# Fitting a helical minibinder to a DUF1934 domain

The site on this bacterial DUF1934 domain-containing protein posed a mixed chemical problem: methionines, aromatic rings and aliphatic side chains lay among charged residues. A binder had to cover the greasy surface without stranding charges against it. All structures and outcomes here were computed, and no affinity was measured.

Target sequence: MTSNAKDIQVQLVTEIRDTDRKETMEVNEAGQFFARGQTQVITFTEHPDEGDPVNTMITVKPGHVSIKRSGGIDMRQVFQPEVETENLYHHTYGDFHMKTYTEEMEFSSLDEAMGGRLFLHYQMTLNHEVTQDHRLTLTFEEESES

Starting binder, the first incumbent: SRYERVLERLIRLVEKYGIGNNPEVRMLLMIAEVLIRLLRRAHSPEEREELEPEVRPVARILMEIIARAERRRQ

This is the structural model for those sequences.
Amino acid sequence: MTSNAKDIQVQLVTEIRDTDRKETMEVNEAGQFFARGQTQVITFTEHPDEGDPVNTMITVKPGHVSIKRSGGIDMRQVFQPEVETENLYHHTYGDFHMKTYTEEMEFSSLDEAMGGRLFLHYQMTLNHEVTQDHRLTLTFEEESES
Amino acid sequence: SRYERVLERLIRLVEKYGIGNNPEVRMLLMIAEVLIRLLRRAHSPEEREELEPEVRPVARILMEIIARAERRRQ
């Protein structure tokens, strides 16, 4: 279903904190936005300096967000407010199973012609032991045609 | 520990080669940093050895990515 896709500009900022440090990462890419019923989808391709391009699909539904990356990485993250969910990263050398606890999840879209914002605040654990704090902010806006 | 030192060295190499904007590298760095914390908190040699199966694949993948980045710069 691509008949109502809109060209957008995506900015994705991820802030990771643990006891010793804070790290911020930023992605800026052109992408597409689709809306159908209560489901909204954002897609874009990341072009790292090294490695294969990564196709990213973010699906937003009431109370549910998933982020799927394919190509240069094979992974899927699921977010549900105040719930622990599974995150999967698959590699030839092994599968990595992590857990995410979502503390806060907000999504707003200003009329389909203007843009929107996704915010996720979540904790990540590996082997049930360690938590990192993540704050992910994605903003998108419809590209102006000239 | 030796595992901790290996992971820390690989993180520094990722920074040196400027490949941290790659989503796969970002995920691996996140996992490596968690493993370093677990290794630092381990109270016995047995606890450290229990983590070796987690450390090895992360280190292998990062080493291959770094090696690829090195070859492109020659």

Swaps always refer to the binder, and each mutant was built on the incumbent, the best design so far.

## Helix 2 and its flanks

N22K+I31L+L38Y was flagged as a possible affinity loss. Binder N22 had hydrogen-bonded to the backbone of target E50, I31 had rested on target Y89, F96 and M98, and L38 on target V130. The mutant could not be placed reliably, leaving the cause open.

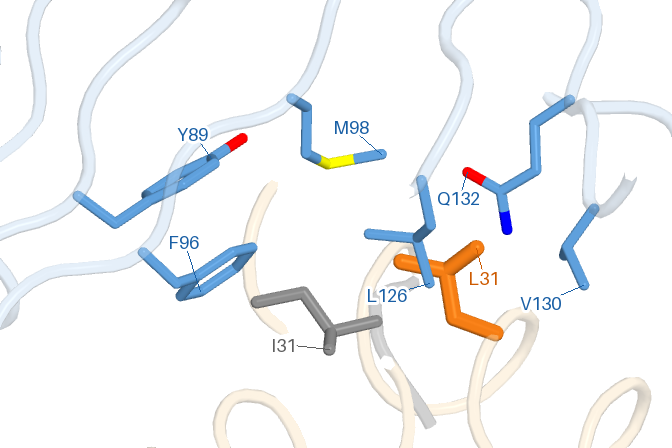
I31L near target Y89, F96 and M98, with the old side chain gray, the new one orange and target residues blue. These views use one predicted model apiece and draw its polar contacts as dashes; the text follows the consensus of the predictions, so the two can differ.

As for L28M+V34E+R73T, predicted binding stayed about level, and the incumbent remained. Binder M28 reached target F96 as well as Y89. Binder E34 kept valine's packing and hydrogen-bonded to target Q132, perhaps offsetting the cost of a charge beside target L126.

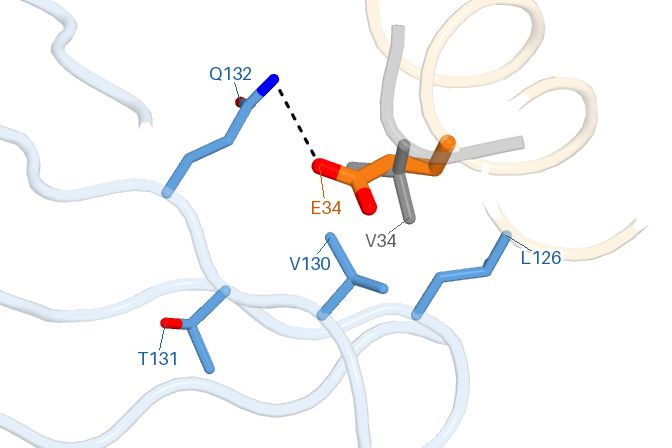
V34E beside target L126, V130 and Q132.

I11R+I61Q brought a large predicted affinity gain and became the incumbent. Binder position 61 traded packing on target H91, Y93 and F96 for packing and a hydrogen bond with Y93, whose hydroxyl suits polar partners. Binder R11 newly met target R21, despite their like charges. The whole pose shifted, so neither swap could claim the credit.

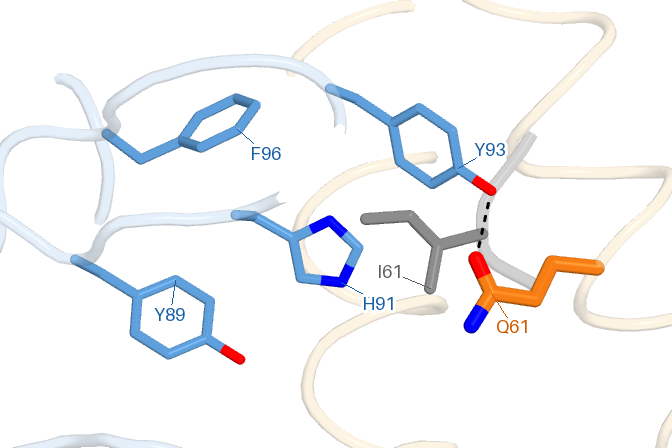
I61Q among target Y89, H91, Y93 and F96.

The flag on I31V+R72M was a possible affinity loss. The shorter binder V31 kept target F96 but lost Y89 and H91, while binder M72 gave up arginine's salt bridges to target D49 and E50. Either loss could have mattered.

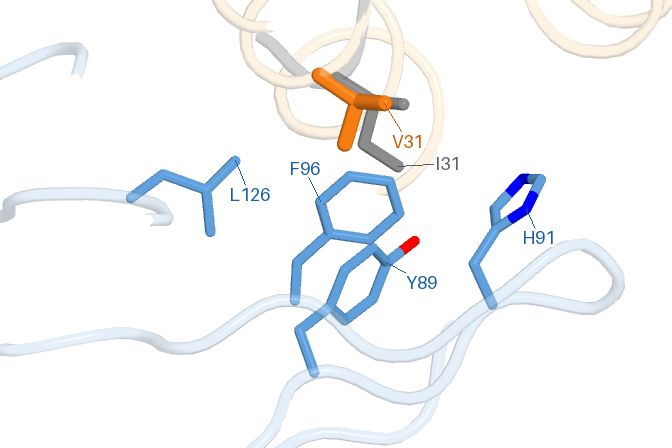
I31V facing target Y89, H91 and F96.

With R11F+E33Q+P57G, the binder was expected to bind about as before, so the incumbent stayed. Binder Q33 still touched target V130 without placing an acid near target D18. Binder F11 and G57, however, only grazed target R21 and Y93, respectively. Gains and losses may have cancelled.

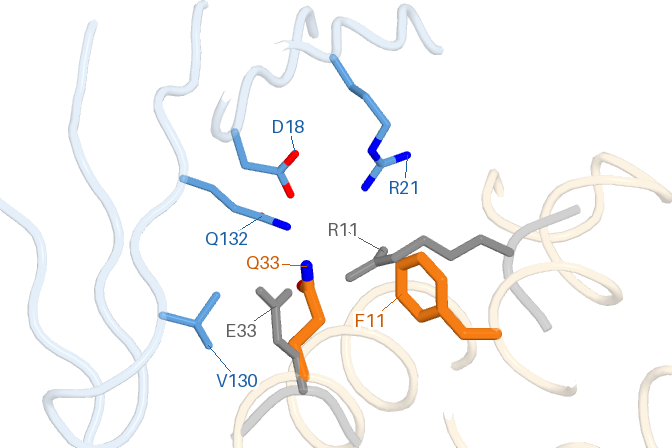
E33Q and R11F with target D18, R21, V130 and Q132.

V34A+P57D gave a predicted affinity loss. Binder V34 had nestled against target L126, N127, E129 and V130, a patch alanine hardly reached, and binder R37 lost its hydrogen bond to the target E129 backbone. Binder D57 kept proline's contacts with target Y93, making the smaller residue at 34 the likelier cause.

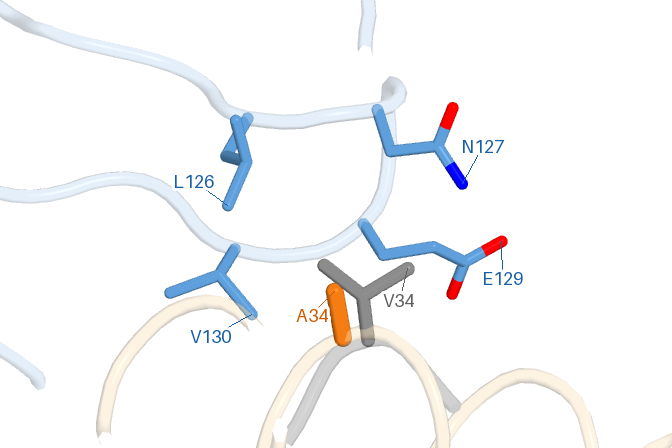
V34A against target L126, N127, E129 and V130.

N22H+M30H was flagged for a possible large affinity loss. Binder M30 had lain against target M124, L126, V130 and Q132, mostly greasy company for a polar ring, and N22 had held the target E50 backbone. No trustworthy complex emerged to test either explanation.

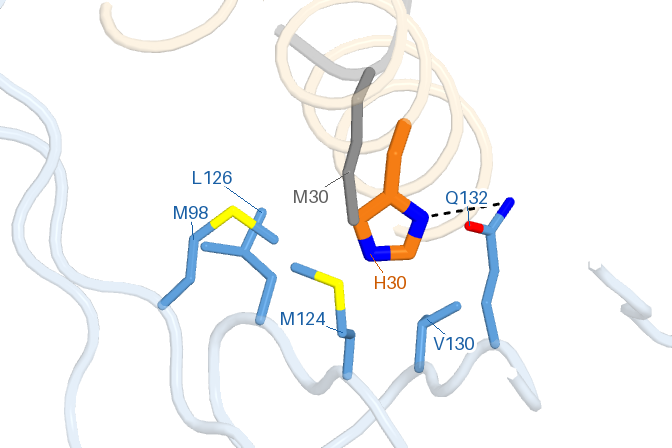
M30H near target M98, M124, L126, V130 and Q132.

## The loop and the start of helix 2

As for P23I+E54K, the binder ended up binding better in the model, and this mutant took over. Binder I23 kept target I73 and exchanged V54 for M25, a reasonable partner for a branched hydrocarbon. Binder K54 merely brushed target Y93. Binder N21 also gained a hydrogen bond to the target E26 backbone, so the benefit may have been partly indirect.

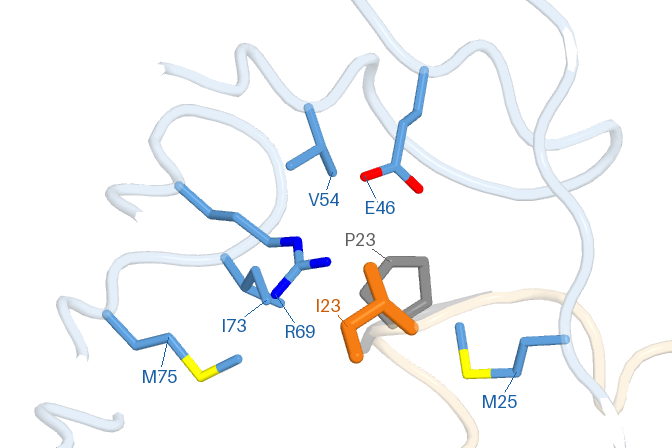
P23I among target M25, V54, R69 and I73.

E24H+V58T yielded predicted parity and was not kept. Binder H24 extended beyond target I73 to P48, G51 and G72 and hydrogen-bonded to the D52 backbone. Binder position 58 stayed marginal to target Y93. Packing on target D49, E50 and V130 was lost elsewhere, perhaps offsetting the additions.

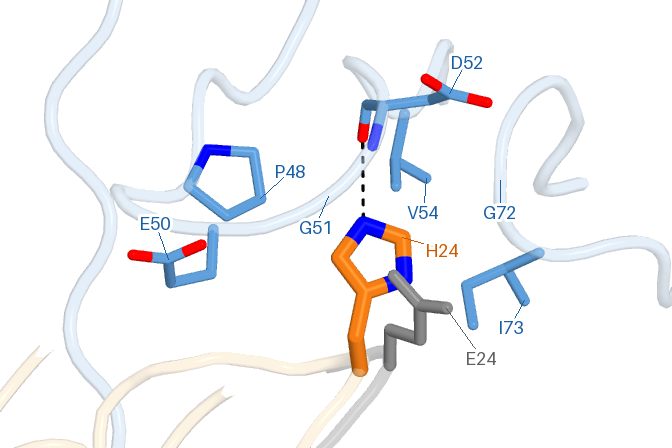
E24H beside target P48, G51, D52, G72 and I73.

G20V+N21F drew a flag for possible affinity loss. Binder V20 gained packing on target E23, but F21 kept only target M25, losing the hydrogen bond to the E26 backbone. That exposed backbone probably preferred a polar partner, although replacing glycine could also have strained the loop.

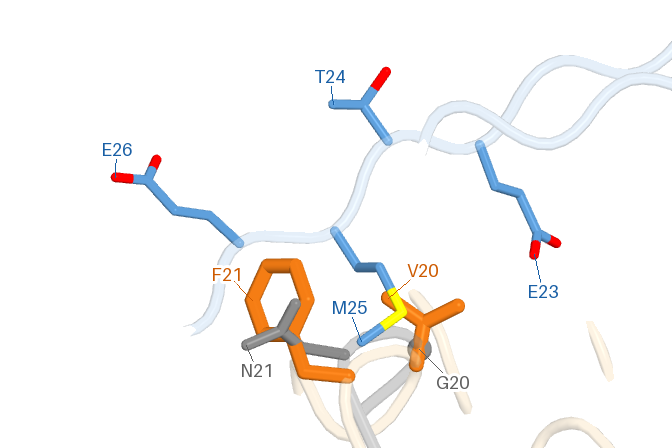
N21F and G20V along target E23, T24, M25 and E26.

With N21L+E24K+A69G, expected binding weakened. Binder L21 lost target M25 and E26, K24 loosened contact with target I73, and G69 left target E50. Binder N22 also lost its hydrogen bond to the E50 backbone, suggesting that the whole region had slackened.

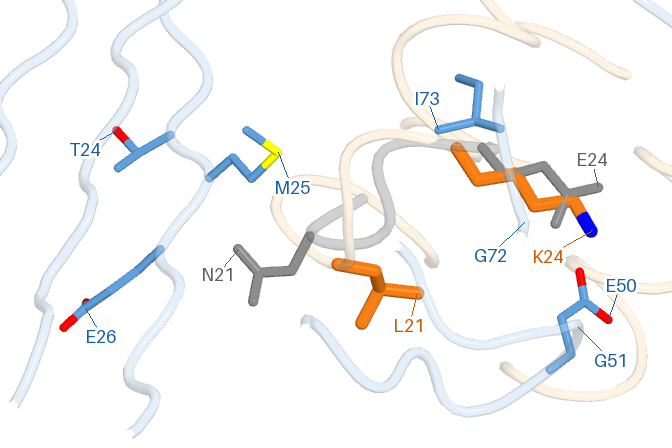
E24K and N21L with target M25, E26, E50 and I73.

## The central face and the charged rim

M27W+E33D produced a large predicted affinity loss. Binder W27 added target M124 to M75 and Y89, but binder M30 lost target L126 and V130, as though the bulky ring had displaced the helix. The shorter binder D33 lost target V130 and the salt bridge to target R21, yet stayed near the like-charged D18.

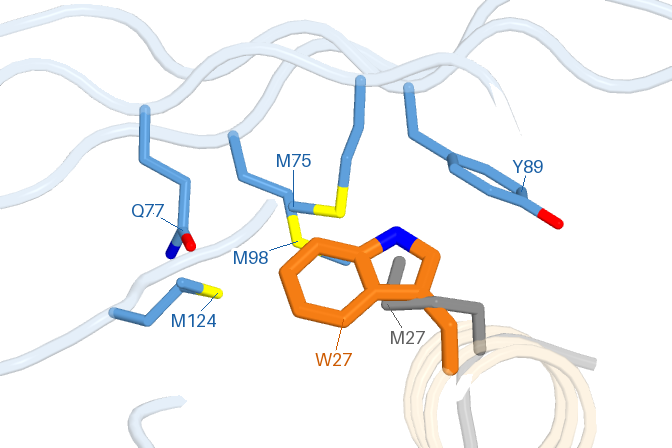
M27W against target M75, Y89 and M124.

E15R+N21S+M30V was flagged as a possible affinity gain and became the incumbent. Binder R15 formed a salt bridge with target E23 where glutamate had made no lasting contact. Binder S21 preserved the hydrogen bond to the target E26 backbone. Binder V30 kept target L126 and V130 but released M124 and Q132. The new charge pair was a plausible contributor, though never isolated.

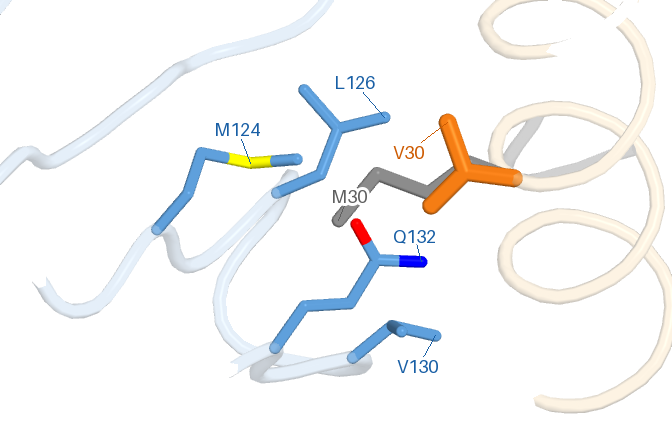
M30V facing target M124, L126, V130 and Q132.

As for P57G+R68A, modelled binding improved, and both swaps were carried forward. Binder G57 withdrew from target Y93 as binder K54 settled against it, while A68, like the arginine before it, only skimmed target E50. These contacts did little to explain the gain, and P57G had earlier appeared in a neutral mutant.

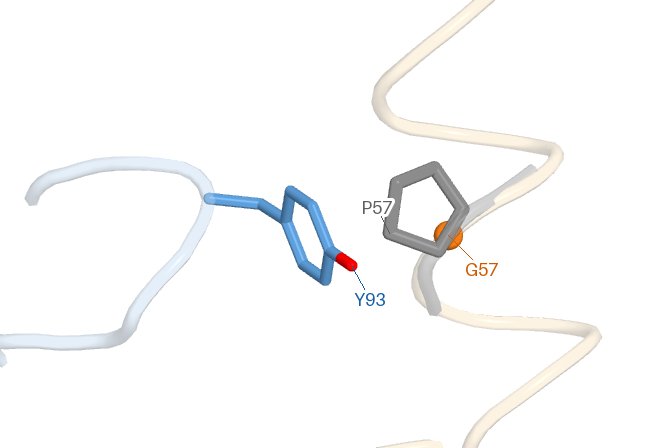
P57G beside target Y93.

R11D+Q61H led to a predicted affinity loss. Binder D11 formed a salt bridge with target R21, but binder E8 lost its own, and D11 sat near the acidic target E23. The new pair may simply have displaced an old one while adding repulsion. Binder H61 only grazed target Y93, where glutamine had also brushed H91 and T92.

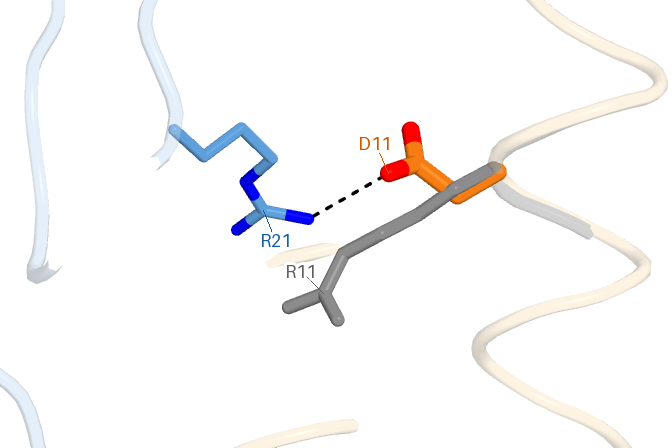
R11D next to target R21.

The flag on L28Y+V34D was a possible large affinity loss, with no dependable placement. Binder L28 had touched target H91, and V34 had filled the patch around target F96, L126 and V130. Glutamate had been tolerated at 34 in an earlier pose, but the shorter aspartate may have held its charge too near this greasy surface. Tyrosine could also have crowded target H91.

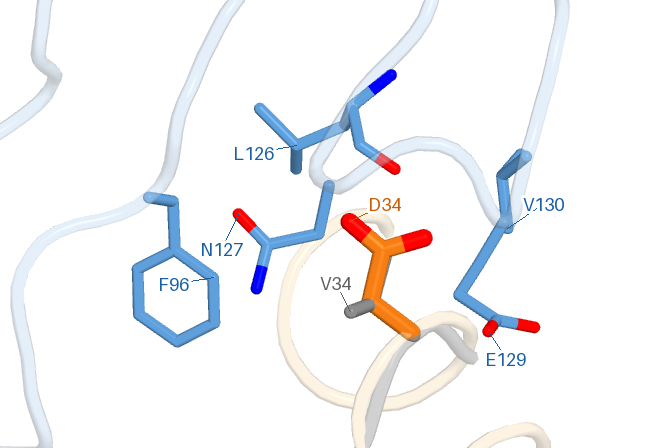
V34D laid onto the earlier design's pose, with target F96, L126, N127, E129 and V130.

With R41E+K54R, predicted binding ended up about unchanged, and the incumbent stayed. Binder R54 leaned on target Y93 as lysine had. Binder E41 turned a salt bridge with target E129 into a like-charge encounter, suggesting that this peripheral pair mattered little.

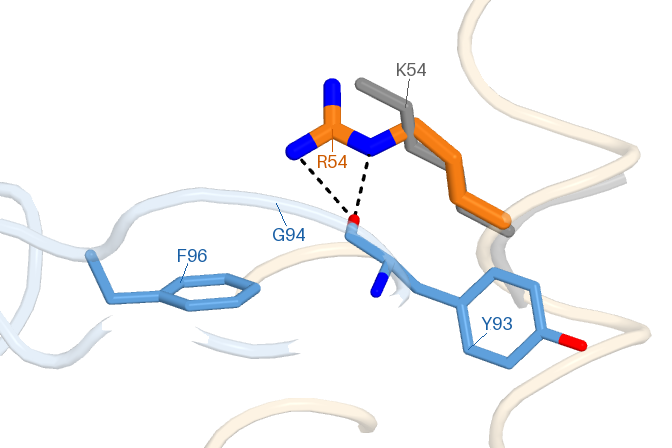
K54R near target Y93, G94 and F96.

## The whole interface

The best design combined I11R+E15R+N21S+P23I+M30V+E54K+P57G+I61Q+R68A. Its modelled interface was confident, and it was predicted to bind far better than the start.

Final binder: SRYERVLERLRRLVRKYGIGSNIEVRMLLVIAEVLIRLLRRAHSPEEREELEPKVRGVARQLMEIIAAAERRRQ

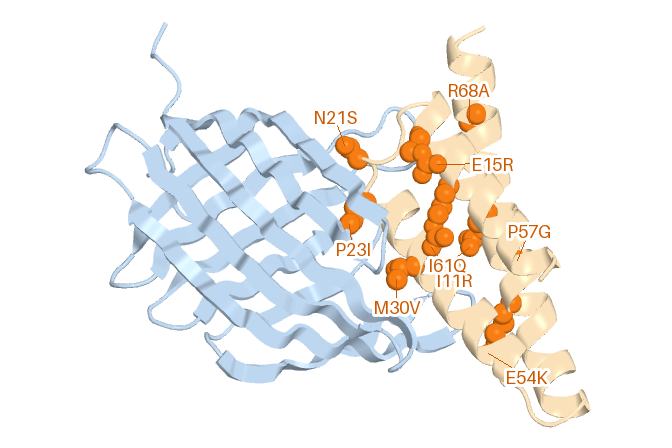
The final complex, with the target pale blue, the binder pale orange and side chains that differ from the start as orange spheres.

Because swaps came in groups, the preferences at single positions remained inferences. The predictions favored medium-sized hydrophobic side chains along binder helix 2: I23 against target M25 and I73, M27 against M75 and Y89, I31 against the aromatic cluster, and valines at 30 and 34 against L126 and V130.

Around that core, they favored small polar binder residues at 21 and 22 for the backbones of target E26 and E50, and glutamine at binder 61 near target Y93. Binder arginines at 15 and 72 paired with target E23 and E50, while arginine at 11 fared well even beside target R21.

The combinations to avoid in these models put larger rings at binder 27, 28 or 30, shrank 31 or 34, placed aspartate at 11, 33 or 34, or made 21 hydrophobic. An added contact was a poor guide unless the surrounding ones survived.